The target was an anti-sigma factor antagonist from Acidobacteriota, possibly a single domain of it.

Target sequence: MQKLSLEIRVSDDVTVVYCRGRIVYDEAATLSEKLAELLPHSRQVVLELSAVKMMDGAGLGELVLLLMWAQANQGTIMLAAPNPRVHELLKLTRLASVFEIHPRVEDAILALRGQLA

Starting nanobody (VHH), numbered sequentially: QVQLQESGGGLVQAGGSLRLSCAASGSDFSIVNMDWDRQAPGKQRELVATIAFNGKIKYADSVKGRFTISRDNAKNTVYLQMNSLKPEDTAVYYCNALLLLPGSRLGNYWGQGTQVTVSS

In silico complex, binder last:
Amino acid sequence: MQKLSLEIRVSDDVTVVYCRGRIVYDEAATLSEKLAELLPHSRQVVLELSAVKMMDGAGLGELVLLLMWAQANQGTIMLAAPNPRVHELLKLTRLASVFEIHPRVEDAILALRGQLA
Amino acid sequence: QVQLQESGGGLVQAGGSLRLSCAASGSDFSIVNMDWDRQAPGKQRELVATIAFNGKIKYADSVKGRFTISRDNAKNTVYLQMNSLKPEDTAVYYCNALLLLPGSRLGNYWGQGTQVTVSS
Repeated sequence: MQKLSLEIRVSDDVTVVYCRGRIVYDEAATLSEKLAELLPHSRQVVLELSAVKMMDGAGLGELVLLLMWAQANQGTIMLAAPNPRVHELLKLTRLASVFEIHPRVEDAILALRGQLA
Repeated sequence: QVQLQESGGGLVQAGGSLRLSCAASGSDFSIVNMDWDRQAPGKQRELVATIAFNGKIKYADSVKGRFTISRDNAKNTVYLQMNSLKPEDTAVYYCNALLLLPGSRLGNYWGQGTQVTVSS
């Protein structure tokens, strides 16, 4: 099973985190810790999920915690390019209306820059 | 132990109004999302309205402009103001909450339901 790996690219006020592998129980805390290090420096985050093969309830719980923390600090986390299985999980857990989800990173970045006015 | 308690249902004439309340009680949770669903006799349960922790709101098309969802975070309570009620709104109304529990665990909880009956 591939472990979660992250590639981080920062451009202006937007941080894009390219996620690969699995966002599941024992991997989700790693994501949370990394994002907590980034949020003080860039409060506008896009999680690019196209290489995420699996996500479970623990992974979703950590993402929700991070989103709530980000918004309490005037930031946000958007999701980009979830595969159909991950997108369906978001729908089934009633999180698709909680997260802003875009089909591509470029769409998410545009939406974030529209908010920065 | 998390519990959801609905209230405010009853019998009302068509054109009337009711206000439903759903209070979440228990320890150590944050509300991620709260929904009102309804189920009429012989029909499937359907989503009526939703409100997320960040204030995003959605309504079913059949209730837009007539129903308003709101919340009071200090009381962990969500409300559904139902105006211009029609006989077709007759159903059991259920509260649903998605909660963030300790250890970043998500839990989904349902209330027992409250009857709304709209007479013509």

All structures here were modeled, so every effect on binding is a prediction rather than a measurement.

The first candidate was D35->Q/L100->Q. The binder's D35, in CDR1, had formed a salt bridge with target R94, and its L100, in CDR3, had rested on target G61, V64 and L65. By the model, the candidate was much less likely to bind than the starting design, which remained the reference. No reliable pose emerged. Putting a polar amide on a hydrophobic helix face may have been costly, but the two substitutions were not separated.

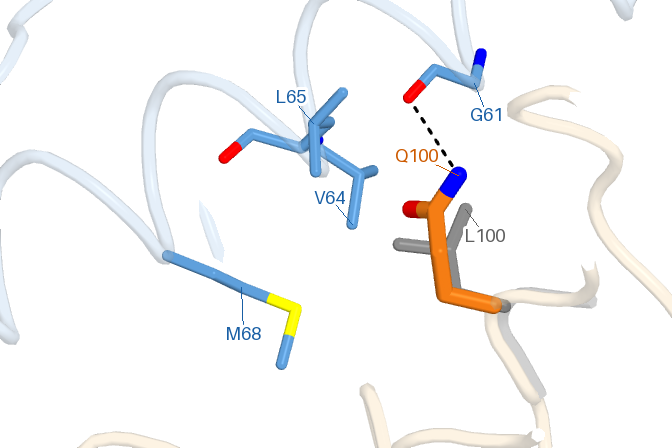
L100->Q near target G61, V64, L65 and M68, with the old side chain gray, the new one orange and target residues blue. Here and below, any dashes link polar atoms that lie close in one sampled model; the text counts only contacts that most of the models share.

D35->S/S104->Q changed the same salt-bridging aspartate and a CDR3 serine that had hydrogen-bonded to target E62. The predicted likelihood of binding stayed about the same, and the reference was kept. S35 hydrogen-bonded to R94, while Q104 lay against target E62 and L65. A charge at binder position 35 seemed dispensable, perhaps because framework D37 also paired with R94.

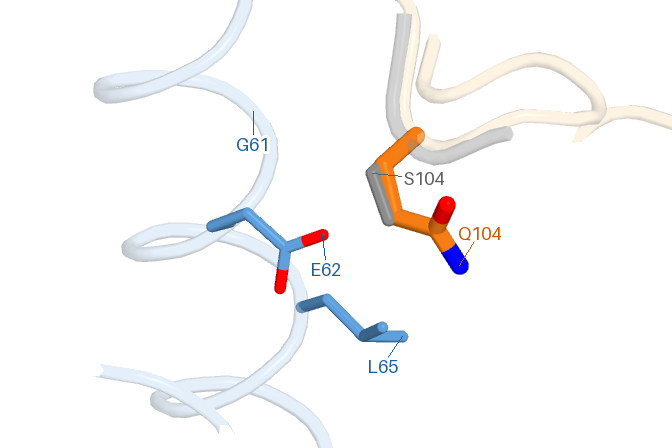
S104->Q beside target G61, E62 and L65.

In F53->Y/L106->K, the CDR2 phenylalanine had covered target L67, M68, Q71 and V98, and the CDR3 leucine had touched target L60, G61 and V64. The model rated this candidate much less likely to bind, and it was dropped. It could not be placed with confidence. Both substitutions brought polar groups to largely nonpolar surfaces, and the lysine's charge was plausibly the harder to bury.

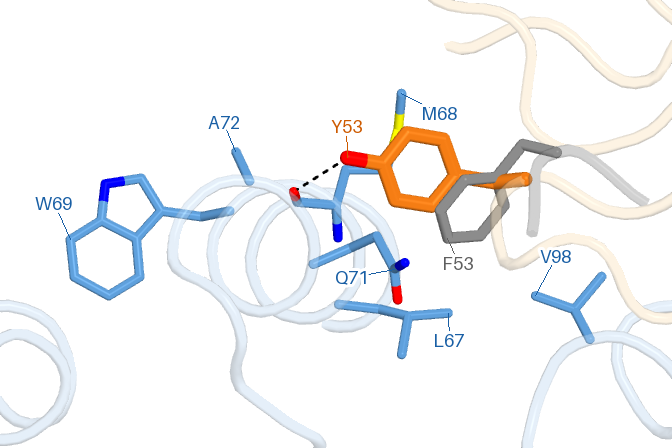
F53->Y among target L67, M68, Q71 and V98.

S104->R/L106->I replaced the serine bonded to target E62 and the leucine over target L60, G61 and V64. Binding was less likely, by the model, so the reference stood. R104 formed a salt bridge with E62 and reached target L65, whereas I106 kept L60 and V64 but lost G61. Isoleucine branches closer to the backbone and may have fitted the helix less well, a cost the new ion pair may not have repaid.

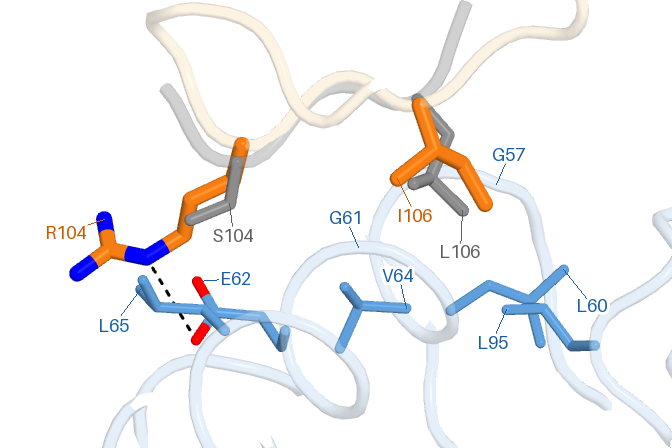
L106->I and S104->R along target L60, G61, E62, V64 and L65.

Next came N54->Y/G107->A. N54, in CDR2, had hydrogen-bonded to the backbone of target V98, while G107, in CDR3, had made no lasting contact. This candidate was more likely to bind, by the model, and became the reference. Y54 kept a bond to that backbone and also lay against target Q71 and V98, although binder F53 lost V98. A107 stayed clear of the target. The tyrosine's added surface was the visible explanation, but alanine might also have steadied the loop.

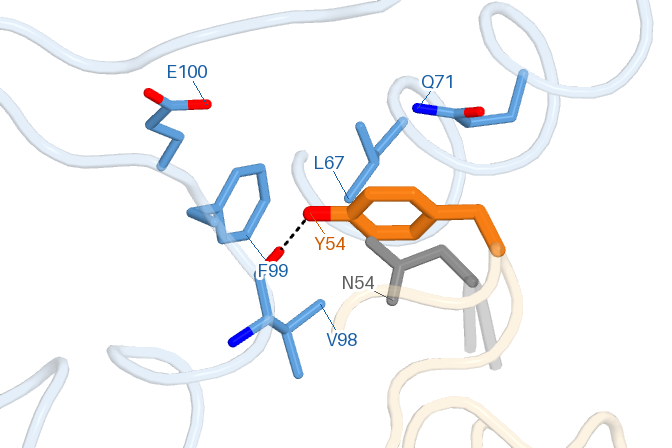
N54->Y near target L67, Q71, V98, F99 and E100.

T50->P/L98->P altered a CDR2 threonine that had grazed target S97 and a CDR3 leucine that had met target L95. The model made binding much less likely, and neither substitution was kept. The complex had no dependable pose. Proline lacks a backbone NH and restricts the chain, so it may have distorted the strands supporting these loops.

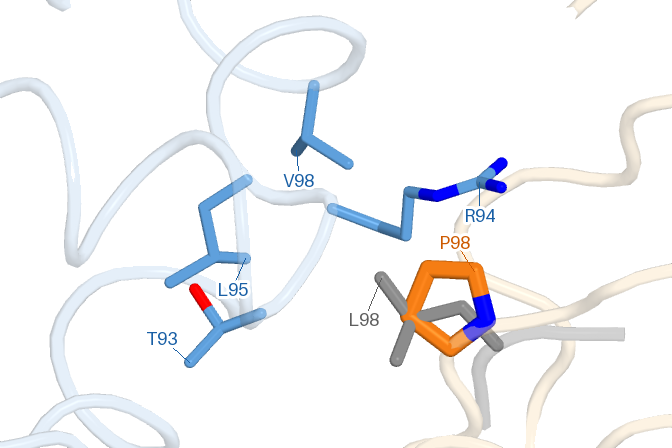
L98->P near target T93, R94, L95 and V98.

Y54->F/S104->T changed the tyrosine at target Q71 and V98, together with the serine that now touched target G61 and bonded to E62. Against the reference, the candidate was predicted much less likely to bind and was set aside. F54 contacted target L67 and Q71 without the V98 backbone bond, and binder F53 lost L67. T104 still bonded to E62. This suggested a role for the tyrosine hydroxyl, though threonine's extra methyl could have contributed.

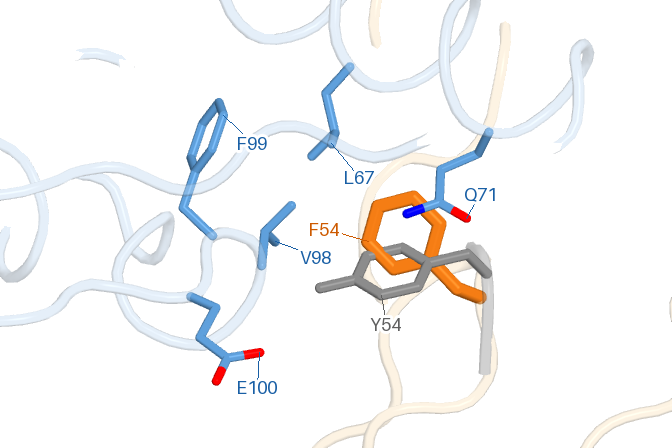
Y54->F beside target L67, Q71 and V98.

S104->E was tried alone, at the serine next to target G61 and E62. It left the binder much less likely to bind, by the model, and was discarded. E104 made no persistent contact, and binder S30 in CDR1 lost target M68. Repulsion between the new carboxylate and E62 was the probable cause, and the distant loss suggested that the pose had shifted.

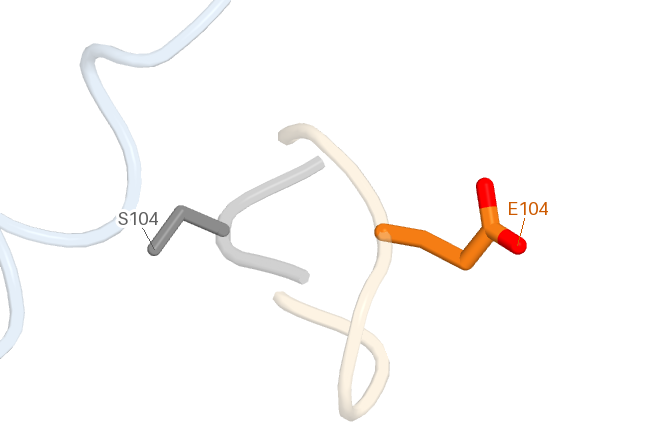
S104->E, with the old binder laid onto the new pose and no target residue drawn.

In N33->L/Y54->K, both old residues had touched target V98, N33 from CDR1 and Y54 from CDR2, with Y54 also meeting target Q71. The model judged the pair less likely to bind, and the reference held. K54 retained only Q71, while binder F53 regained V98. L33 leaned on target R94, which lost its salt bridge with binder D37 and its contact with framework W110. The leucine may have crowded the arginine, and the lysine did not replace the tyrosine's backbone bond.

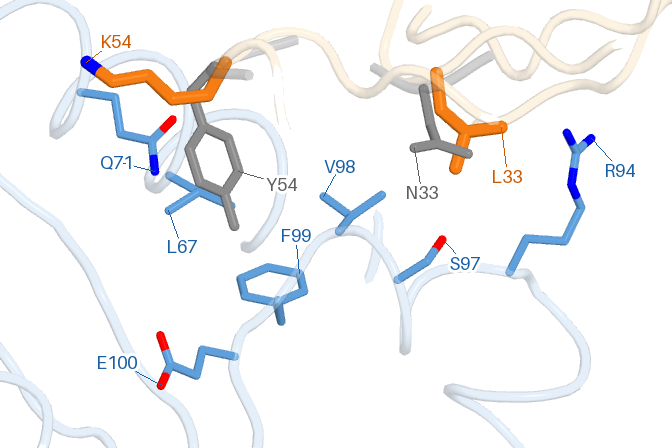
Y54->K and N33->L near target Q71, R94, S97 and V98.

Y54->N/L98->F restored the original asparagine in place of the tyrosine at target Q71 and V98, and enlarged the leucine at target L95. The candidate came out much less likely to bind, by the model, and was not retained. N54 only brushed Q71 and V98, and F98 contacted target T93 instead of L95. Binder F53 recovered V98, but S104 lost target G61 and W110 lost target R94. Giving up the tyrosine and displacing the L95 contact could both have mattered.

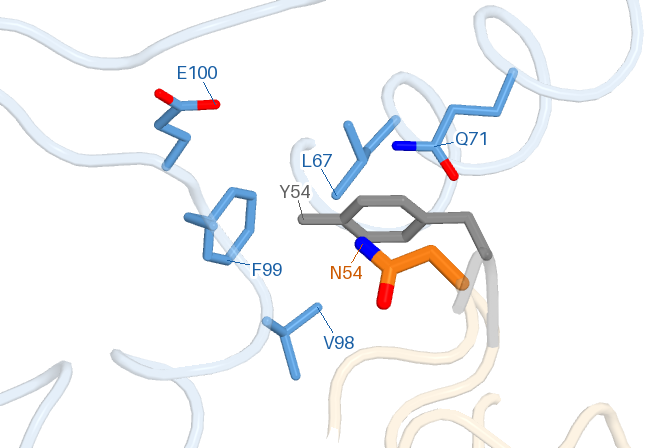
Y54->N near target L67, Q71 and V98.

D35->N/L98->Y neutralized the aspartate paired with target R94 and changed the leucine on target L95. By the model, it was about as likely to bind as the reference, which was retained. N35 hardly reached R94, but Y98 lay against target T93 and R94. Binder N96 hydrogen-bonded to R94, and N33 to its backbone. F53 regained target V98, while L106 lost target G61 and V64. Gains around the arginine apparently balanced the losses, so an aromatic at binder position 98 could be tolerated.

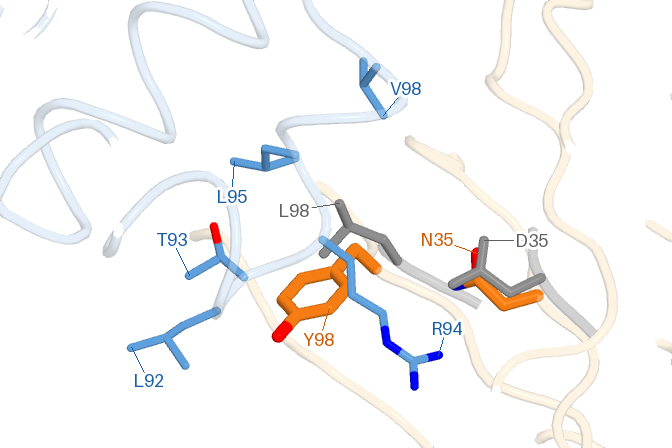
L98->Y and D35->N around target T93, R94 and L95.

S104->A removed the hydroxyl from the serine that had touched target G61 and bonded to E62. The modeled chance of binding was essentially unchanged, and serine was kept. A104 sat against G61 and E62, and binder L100 picked up target V64. The hydrogen bond seemed to be worth little, as is common where water can compete.

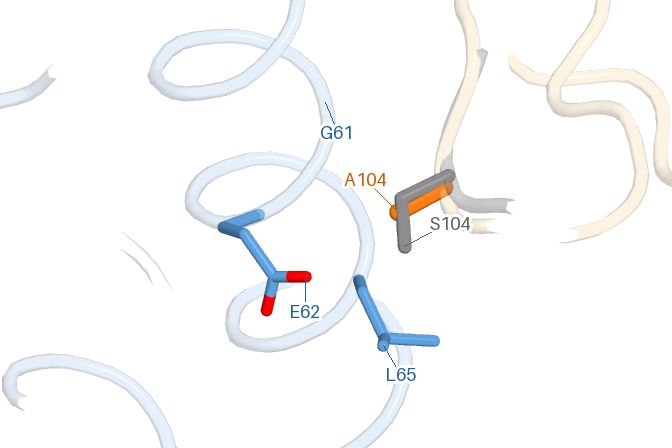
S104->A beside target G61, E62 and L65.

L106->D put an aspartate where leucine had covered target L60, G61 and V64. This substitution made binding much less likely, by the model, and was rejected. No trustworthy pose was found. Because nothing else changed, the loss could be assigned to this position, probably because a short, charged side chain would shed water there without finding a partner.

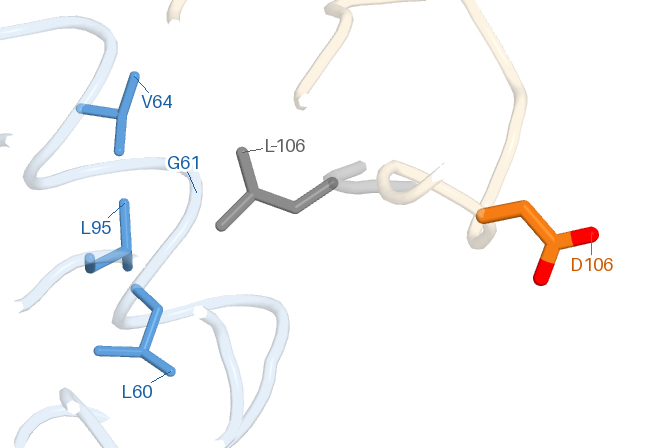
L106->D near target L60, G61, V64 and L95, with the variant laid onto the earlier design's pose.

N33->S shortened the CDR1 residue that had rested on target V98. The model found this candidate more likely to bind, and it became the reference, carrying Y54 and A107 with it. S33 only skimmed V98, so the contacts did not explain the gain. A smaller side chain may have eased crowding, which would fit the earlier result with leucine.

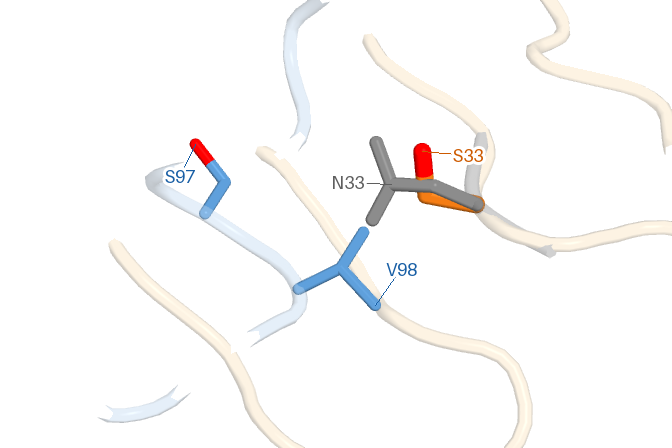
N33->S next to target S97 and V98.

V32->L/T50->I changed a CDR1 valine lying against target V64 and V98 and the threonine now resting on target S97. It was much less likely to bind, by the model, and went no further. L32 touched target V64 and M68 but not V98, while I50 stayed on S97. Binder S30 lost M68, L106 lost V64, and K56 in CDR2 lost a hydrogen bond to the backbone of target F99. The added bulk may have pushed neighboring residues off the target.

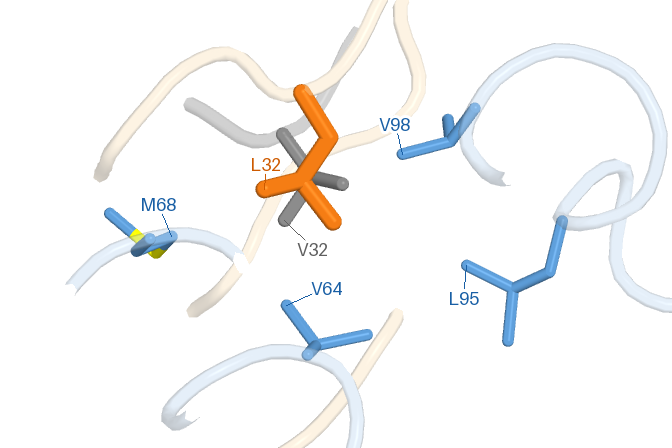
V32->L among target V64, M68, L95 and V98.

In I31->K/L106->H, the CDR1 isoleucine had made only glancing contact with target M68, and the leucine had covered target L60, G61 and V64. The model rated binding much less likely, leaving the reference in place. The candidate's pose was uncertain. A polar ring at 106 fitted the pattern of earlier losses there, although K31 might have shared the cost.

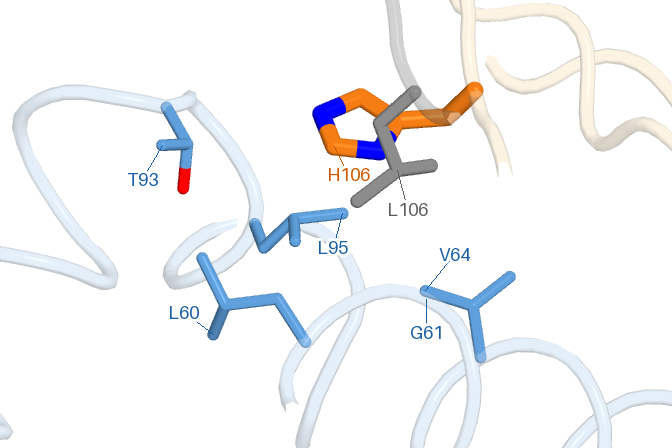
L106->H near target L60, G61, V64 and L95.

S104->A was then tried on the reference containing S33, where S104 still touched target G61 and bonded to E62. Predicted binding was neither appreciably more nor less likely, and serine stayed. A104 contacted only G61, which again suggested that the bond to E62 was optional.

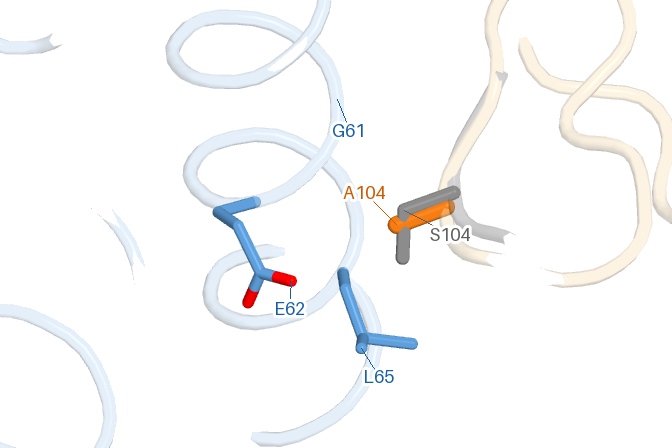
S104->A near target G61, E62 and L65.

K58->N/N96->Y changed a CDR2 lysine that had brushed target A96 and S97 and a CDR3 asparagine that had grazed target R94. By the model, the candidate was more likely to bind, and it became the reference. N58 hydrogen-bonded to the backbone of S97, and binder K56 moved its bond there from target F99. Y96 lay against R94, and binder A52 gained target V98, while W110 lost R94 and S104 lost target G61. An amide suits exposed backbone and an aromatic ring suits arginine, so either substitution or both could have helped.

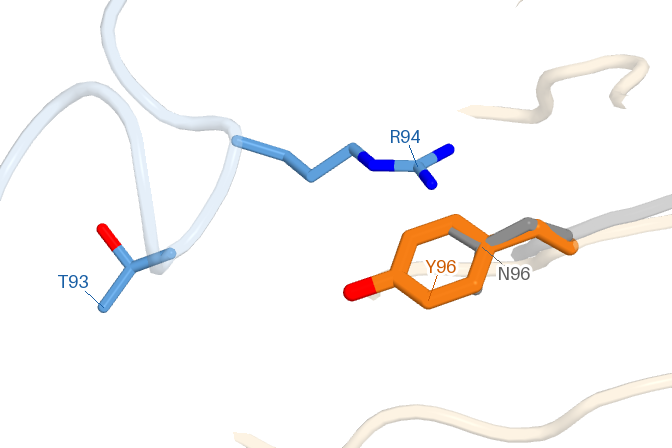
N96->Y beside target T93 and R94.

That candidate was the best overall, carrying N33->S/N54->Y/K58->N/N96->Y/G107->A. By the model, it was much more likely to bind than the starting design, and its interface was confidently predicted.

Final sequence: QVQLQESGGGLVQAGGSLRLSCAASGSDFSIVSMDWDRQAPGKQRELVATIAFYGKINYADSVKGRFTISRDNAKNTVYLQMNSLKPEDTAVYYCYALLLLPGSRLANYWGQGTQVTVSS

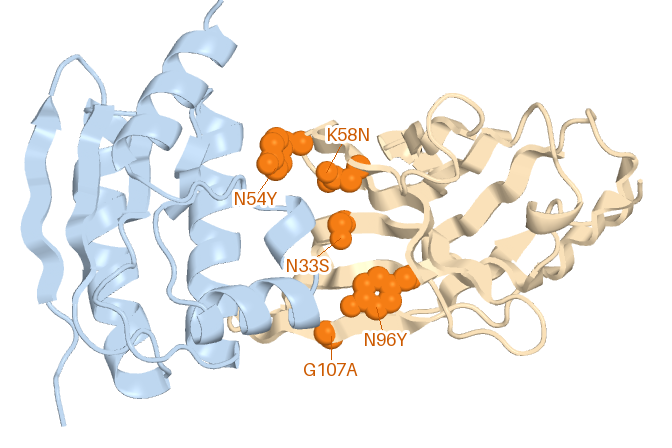
The final complex, with the target pale blue, the binder pale orange and side chains that differ from the start as orange spheres.

The predictions favored hydrophobic cover for the target helix running from L60 to Q71. Binder L106 and L100 lay on either side of target G61 and V64, with V32 and F53 continuing toward M68, and L98 meeting target L95. Leucine at 106 had the clearest support, since every candidate replacing it was predicted less likely to bind. The evidence for the others came only from paired substitutions.

Around target S97 and V98, the predictions favored side chains able to hydrogen-bond to the backbone: tyrosine at binder position 54, which also offered a ring to Q71, and asparagine at 58 alongside K56. A small serine was preferred at 33. Target R94 was held by binder D35, D37 and Y96, although a small, neutral polar residue at 35 was tolerated in combination with other substitutions. Position 104 accepted serine or alanine about equally.

The predictions argued against charged or polar residues on the hydrophobic helix face, and against a negative charge at 104 beside target E62. More tentatively, they disfavored extra bulk at binder positions 32, 33 and 50, and proline at 50 or 98.